User: A tryptophan sits on a helix beside a stretch of strand in my target, the sulfurtransferase complex subunit TusB from a Candidatus Bathyarchaeota archaeon. What does an antibody Fv need at this site?

Target: MLLVVLGSGEEGERDALLEMIGRGTLLLLVHGACKFAADEGFREEARRRGVKLFALREDLEEGGLLDQKIDCVEVVDYDGWVRLLEGCESVFSWL

Starting Fv: VH: QVQLQESGPGLVAPSQSLSITCTVSGFSLTRLSVNWVRQPPGKGLEWLGMITFFGKTSYNSALKSRLSISKDNSKSQVFLKMNSLHTDDTARYYCARVRKLVTDYWGQGTTVTVSS VL: DIVLTQSPASLSASVGETVTITCRASGNVGILFAWYQQKQGKSPQLLVYYVDKLADGVPSRFSGSGSGTQYSLKINSLQPDDFGSYYCQHYYGNIYTFGGGTKLEIK

Advisor: Every structure and outcome here is computed, and none is measured. H: and L: mark the antibody's heavy and light chains, unprefixed residues belong to the target, and numbering is sequential along each chain. Your tryptophan is W81, and the strand runs from S90 to W94. Each step builds on the current lead, initially your starting Fv.

User: What does L:G30->R + L:G93->D do? These glycines only graze Y78 and L95, respectively.

Advisor: The pair is predicted to impair binding and is dropped. No reliable pose emerges, so neither change can be singled out.

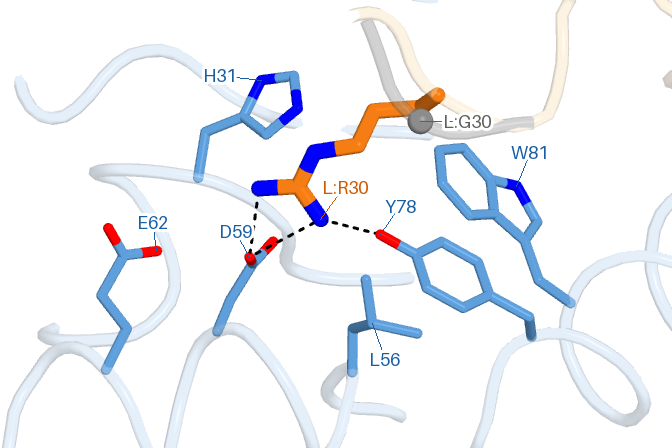
L:G30->R, with the old residue in gray, the new one in orange, and target residues including D59, Y78 and W81 in blue. Only one of the repeated predictions is pictured each time, with dashes for its possible hydrogen bonds; some don't hold up in repeat predictions, and the text doesn't count them.

User: And H:F53->W + H:K100->P? The phenylalanine rests against L2 and F92, while the lysine hydrogen-bonds to the backbone of L85, E86 and C88.

Advisor: This step is predicted to impair binding severely. The geometry is uncertain, but proline cannot donate those hydrogen bonds, and tryptophan may crowd the strand.

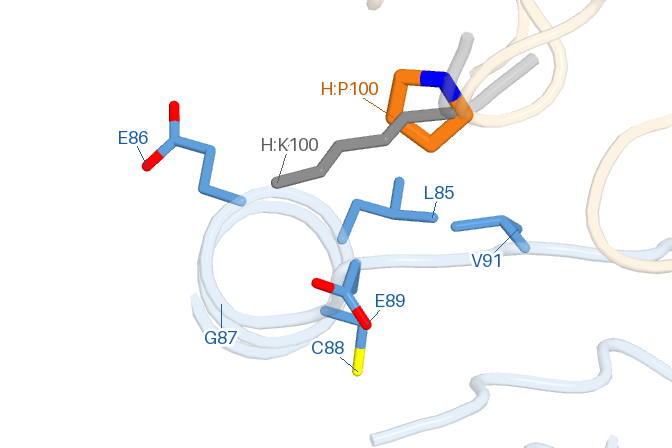
H:K100->P beside L85, E86 and C88.

User: What about L:L32->F + L:Y49->P? The leucine touches W81, and the framework tyrosine has no consistent target partner.

Advisor: Together they are predicted to impair binding, leaving no dependable pose. The ring may fit poorly against W81, or proline may distort the framework.

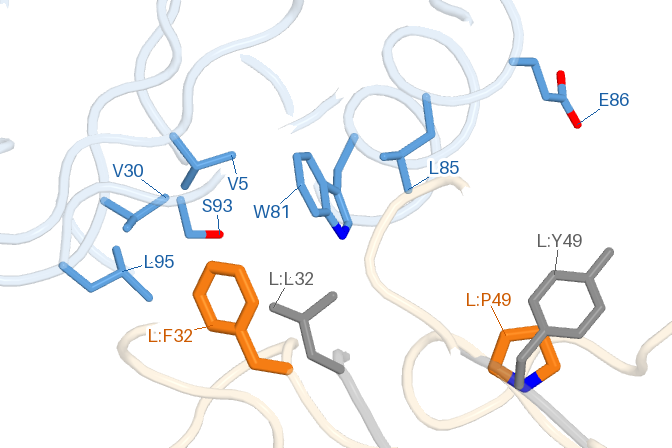
L:L32->F + L:Y49->P with W81, L85 and E86.

User: L:Y92 lies against the target's H31. How does L:Y92->S fare alone?

Advisor: It is predicted to impair binding. The new contacts are unclear, though serine is probably too short to stand in for the ring.

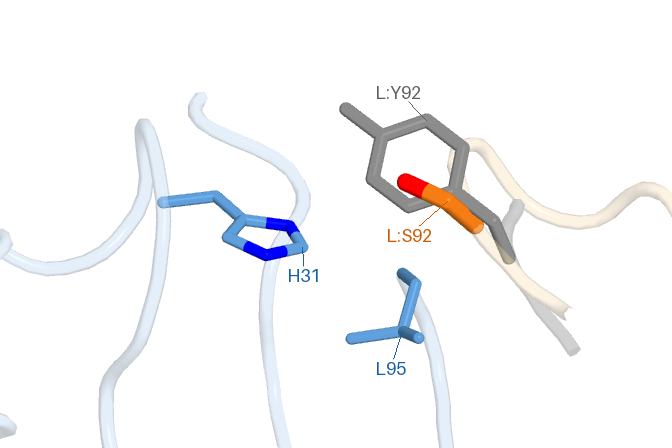
L:Y92->S near the target's H31 and L95.

User: Consider H:R31->S + H:K56->V. The arginine forms a salt bridge with E89, and the lysine leans on W94.

Advisor: These are predicted to impair binding greatly, and the complex cannot be placed reliably. Losing two long, positive side chains plausibly costs both reach and attraction to an acidic surface.

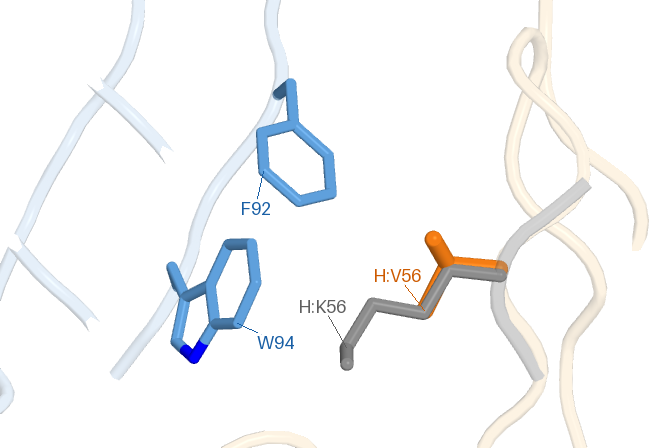
H:K56->V near F92 and W94, overlaid on the earlier design's pose.

User: What of L:I31->M + L:Y92->G? The isoleucine nestles against Y78 and W81, and the tyrosine meets the target's H31.

Advisor: The combination is predicted to impair binding sharply, with no trustworthy pose. Removing the tyrosine ring is already unfavorable alone, and a flexible methionine may add to the cost.

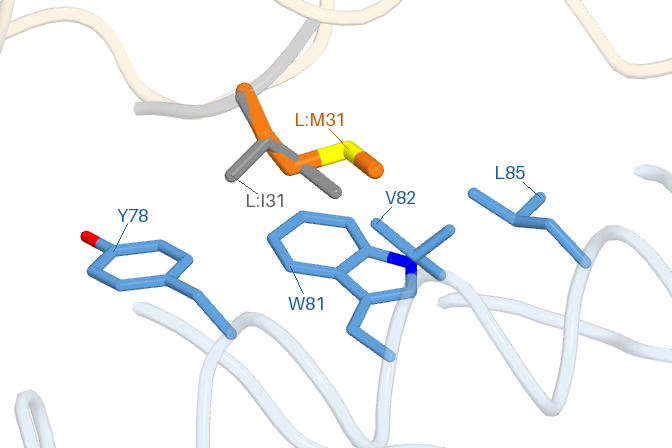
L:I31->M facing Y78, W81, V82 and L85.

User: And L:G93->H by itself, where glycine just brushes L95?

Advisor: That single change is predicted to impair binding severely, so the starting Fv remains the current lead. Without a clear pose, I can only infer that this loop needs glycine's small size or backbone freedom.

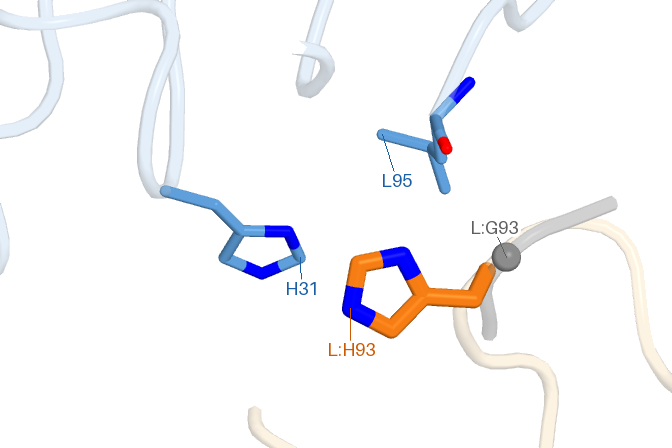
L:G93->H beside the target's H31 and L95.

User: How about H:T52->S + H:F54->L? Both original residues touch F92, and the phenylalanine also reaches M20.

Advisor: This pair is predicted to improve binding and gives us a new current lead. Both replacements still meet F92, and L:N94 now rests against L95. The M20 contact disappears, as does packing of H:F53 with L2 and H:K100 with L85. Smaller side chains may settle more easily around F92, but the contacts alone do not explain the gain.

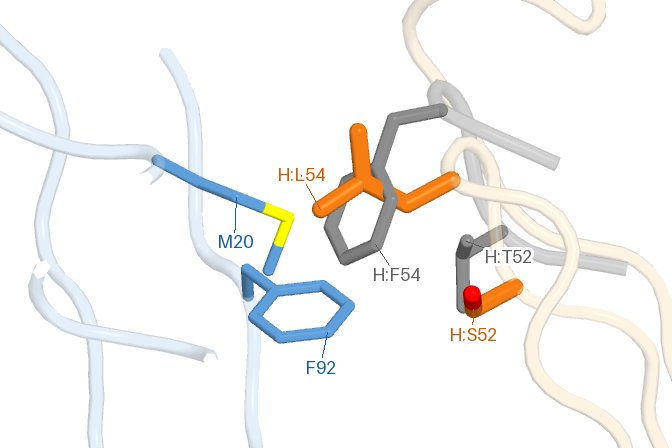
H:T52->S + H:F54->L with M20 and F92.

User: From there, what does H:K100->Y + L:G93->M do? The lysine holds the backbone of L85, E86 and C88 and touches V91, while the glycine skims L95.

Advisor: It is predicted to impair binding heavily. No convincing pose results, and both changes are suspect: tyrosine lacks lysine's charged hydrogen-bond donor, and methionine adds bulk where histidine also fares badly.

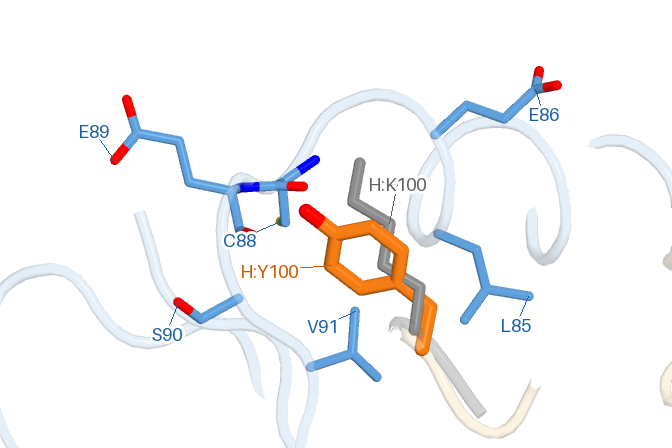
H:K100->Y near L85, E86 and C88, superimposed on the earlier design's pose.

User: And L:L32->M + L:Y49->Q? The leucine sits against W81, and the tyrosine now lightly touches E86.

Advisor: They are predicted to impair binding. Methionine keeps the W81 contact, while glutamine finds no steady partner. Leucine's branched shape may fit better, though such similar contacts leave the cause open.

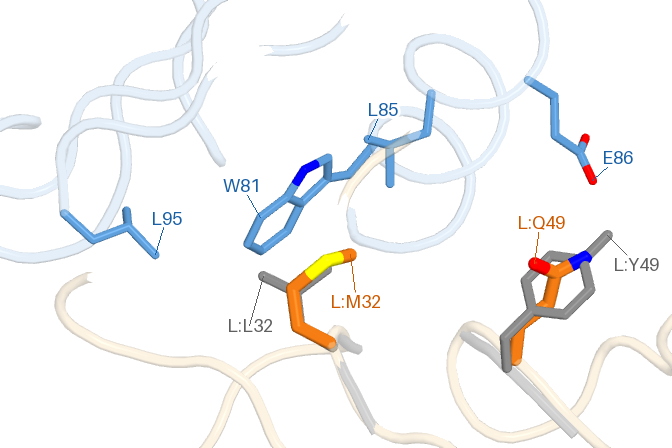
L:L32->M + L:Y49->Q around W81, L85 and E86.

User: What happens with H:K100->R, at the lysine bonded to the backbone of L85, E86 and C88?

Advisor: Arginine is predicted to improve binding and joins the current lead. It preserves those bonds and the V91 contact while adding packing against L85 and E86, and H:L101 now reaches L85 too. Its broad, positive guanidinium group probably suits the carbonyl oxygens exposed where the helix ends.

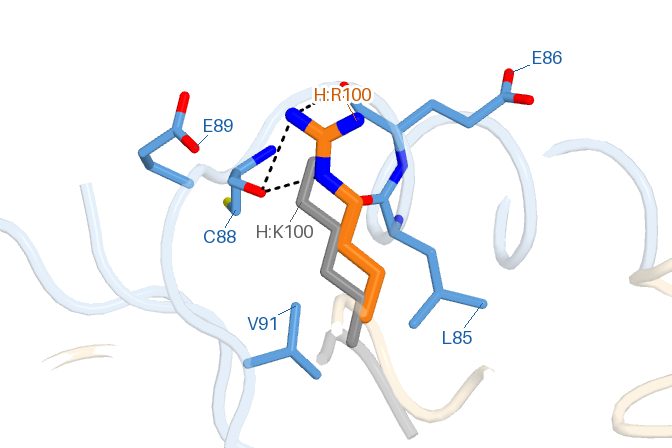
H:K100->R with L85, E86, C88 and V91.

User: Take L:G93->N + L:N94->G. The glycine hardly meets L95, whereas the asparagine lies against it and hydrogen-bonds to its backbone.

Advisor: Swapping them is predicted to impair binding substantially. The pose is unresolved, but the swap removes a bonding side chain from one position and may crowd the other.

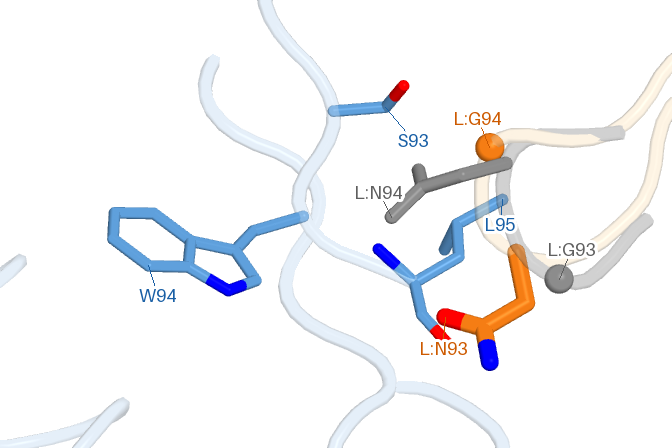
L:G93->N + L:N94->G near S93, W94 and L95, laid over the earlier design's pose.

User: What about L:L32->P + L:Y92->S, at the residues touching the target's W81 and H31?

Advisor: This step is predicted to impair binding strongly and yields no reliable arrangement. It repeats the unfavorable serine, and proline may also bend the loop facing W81.

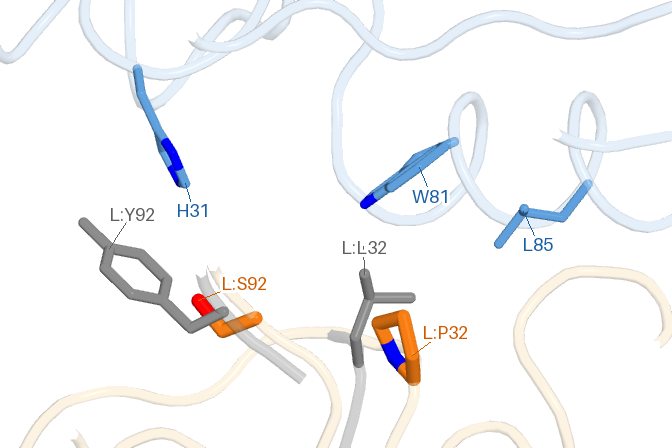
L:L32->P + L:Y92->S with the target's H31, W81 and L85.

User: L:Y50 covers V82 and L85. What does L:Y50->R do?

Advisor: It is predicted to impair binding, despite a new salt bridge to E86. H:L32 and H:R99 gain contact with E89, and H:K56 with M20, but H:R100 loses V91, H:L101 loses S93 and L:I31 loses Y78. The charge pair apparently cannot repay the lost nonpolar packing.

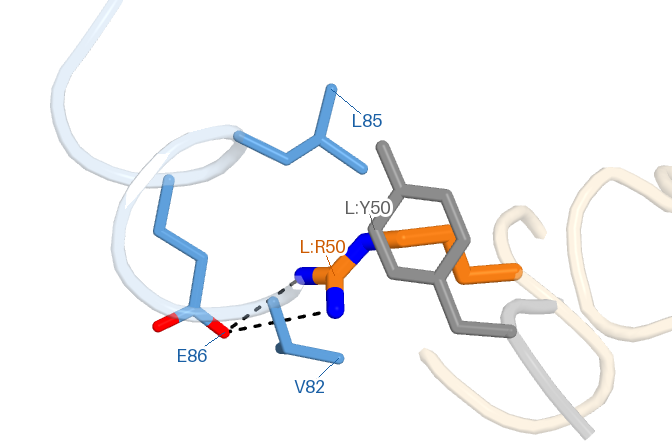
L:Y50->R beside V82, L85 and E86.

User: And L:G30->R + L:Y91->S? The glycine grazes Y78, while the tyrosine hydrogen-bonds to S93 and lies against S93 and L95.

Advisor: These changes are predicted to improve binding, and both enter the current lead. Arginine stretches along the target's H31, Y78 and W81 and forms a salt bridge with D59. Serine has no steady contact, but its neighbors rearrange: L:Y92 trades packing against H31 for a hydrogen bond and touches L95, while L:N94 leaves L95 to bond with the backbone of S93. Arginine may supply a new anchor while serine makes room, though neither is tested alone.

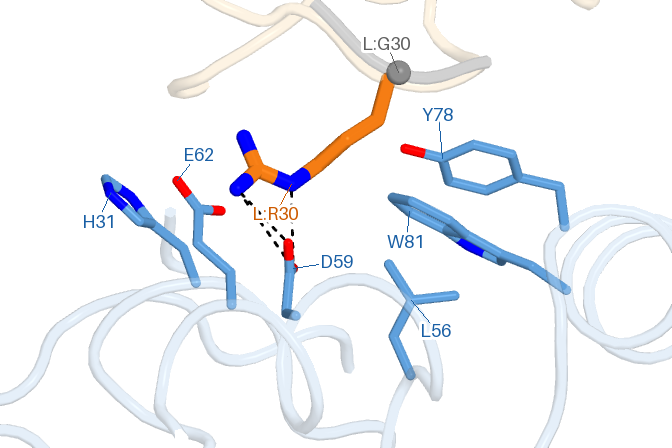
L:G30->R among the target's H31, D59, Y78 and W81.

User: How does H:S52->K + L:Y50->H fare? The serine touches F92, and the tyrosine spans V82 and L85.

Advisor: The pair is predicted to impair binding severely, with no credible pose. Lysine may be too large beside F92, and histidine may cover the nonpolar helix face less well.

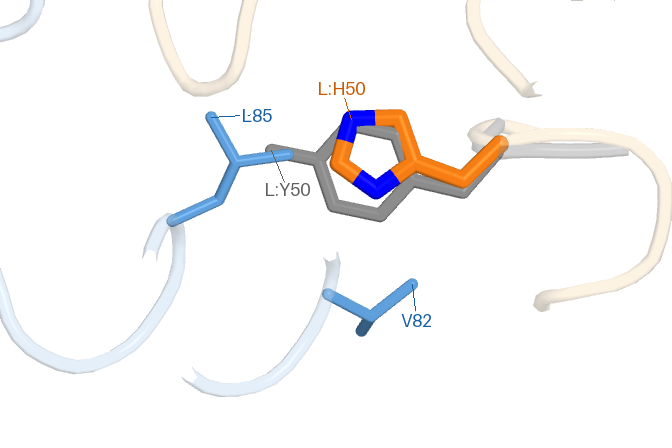
L:Y50->H near V82 and L85, placed on the earlier design's pose.

User: What of L:Y50->V + L:K53->R? That tyrosine meets V82 and L85, while the lysine only brushes V82.

Advisor: Together they are predicted to impair binding and are not kept. Valine retains only V82. Arginine touches V82 and forms a salt bridge with E86, L:I31 gains V82, and L:Y49 hydrogen-bonds to E86. However, H:R100 loses its backbone bonds to L85 and C88 and its packing against L85, which probably outweighs those additions.

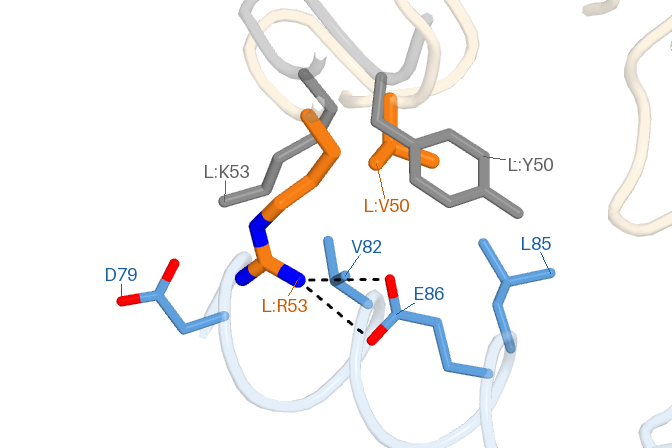
L:Y50->V + L:K53->R with V82, L85 and E86.

User: Which design comes out best overall?

Advisor: The one carrying H:T52->S + H:F54->L + H:K100->R + L:G30->R + L:Y91->S, a set predicted to improve binding greatly over the start, with a confidently modelled interface.

Its sequence: VH: QVQLQESGPGLVAPSQSLSITCTVSGFSLTRLSVNWVRQPPGKGLEWLGMISFLGKTSYNSALKSRLSISKDNSKSQVFLKMNSLHTDDTARYYCARVRRLVTDYWGQGTTVTVSS VL: DIVLTQSPASLSASVGETVTITCRASGNVRILFAWYQQKQGKSPQLLVYYVDKLADGVPSRFSGSGSGTQYSLKINSLQPDDFGSYYCQHSYGNIYTFGGGTKLEIK

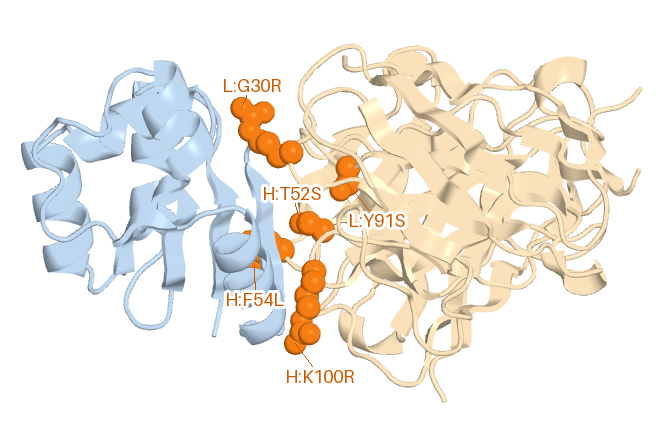
The whole final complex, with the target pale blue, the binder pale orange, and side chains that differ from the start as orange spheres.

User: So what does this target want from a binder?

Advisor: The predictions favor two arginine anchors. H:R100 bonds to the backbone at the helix end, and L:R30, introduced alongside a small L:S91, lies against Y78 and W81 while pairing with D59. Between them, the helix suits nonpolar L:I31 and L:L32 at W81, and the ring of L:Y50 over V82 and L85.

Along the strand, they favor aromatic H:F53 flanked by the smaller H:S52 and H:L54 around F92, with H:L101 against V91. L:Y92 and L:N94 supply hydrogen bonds to the target's H31 and S93, with glycine kept between them.

They argue against adding a side chain at L:G93, stripping the ring from L:Y92 and, less certainly, putting proline in the contact loops. They also disfavor gaining a salt bridge to E86 at the expense of the packing by L:Y50 or the contacts of H:R100.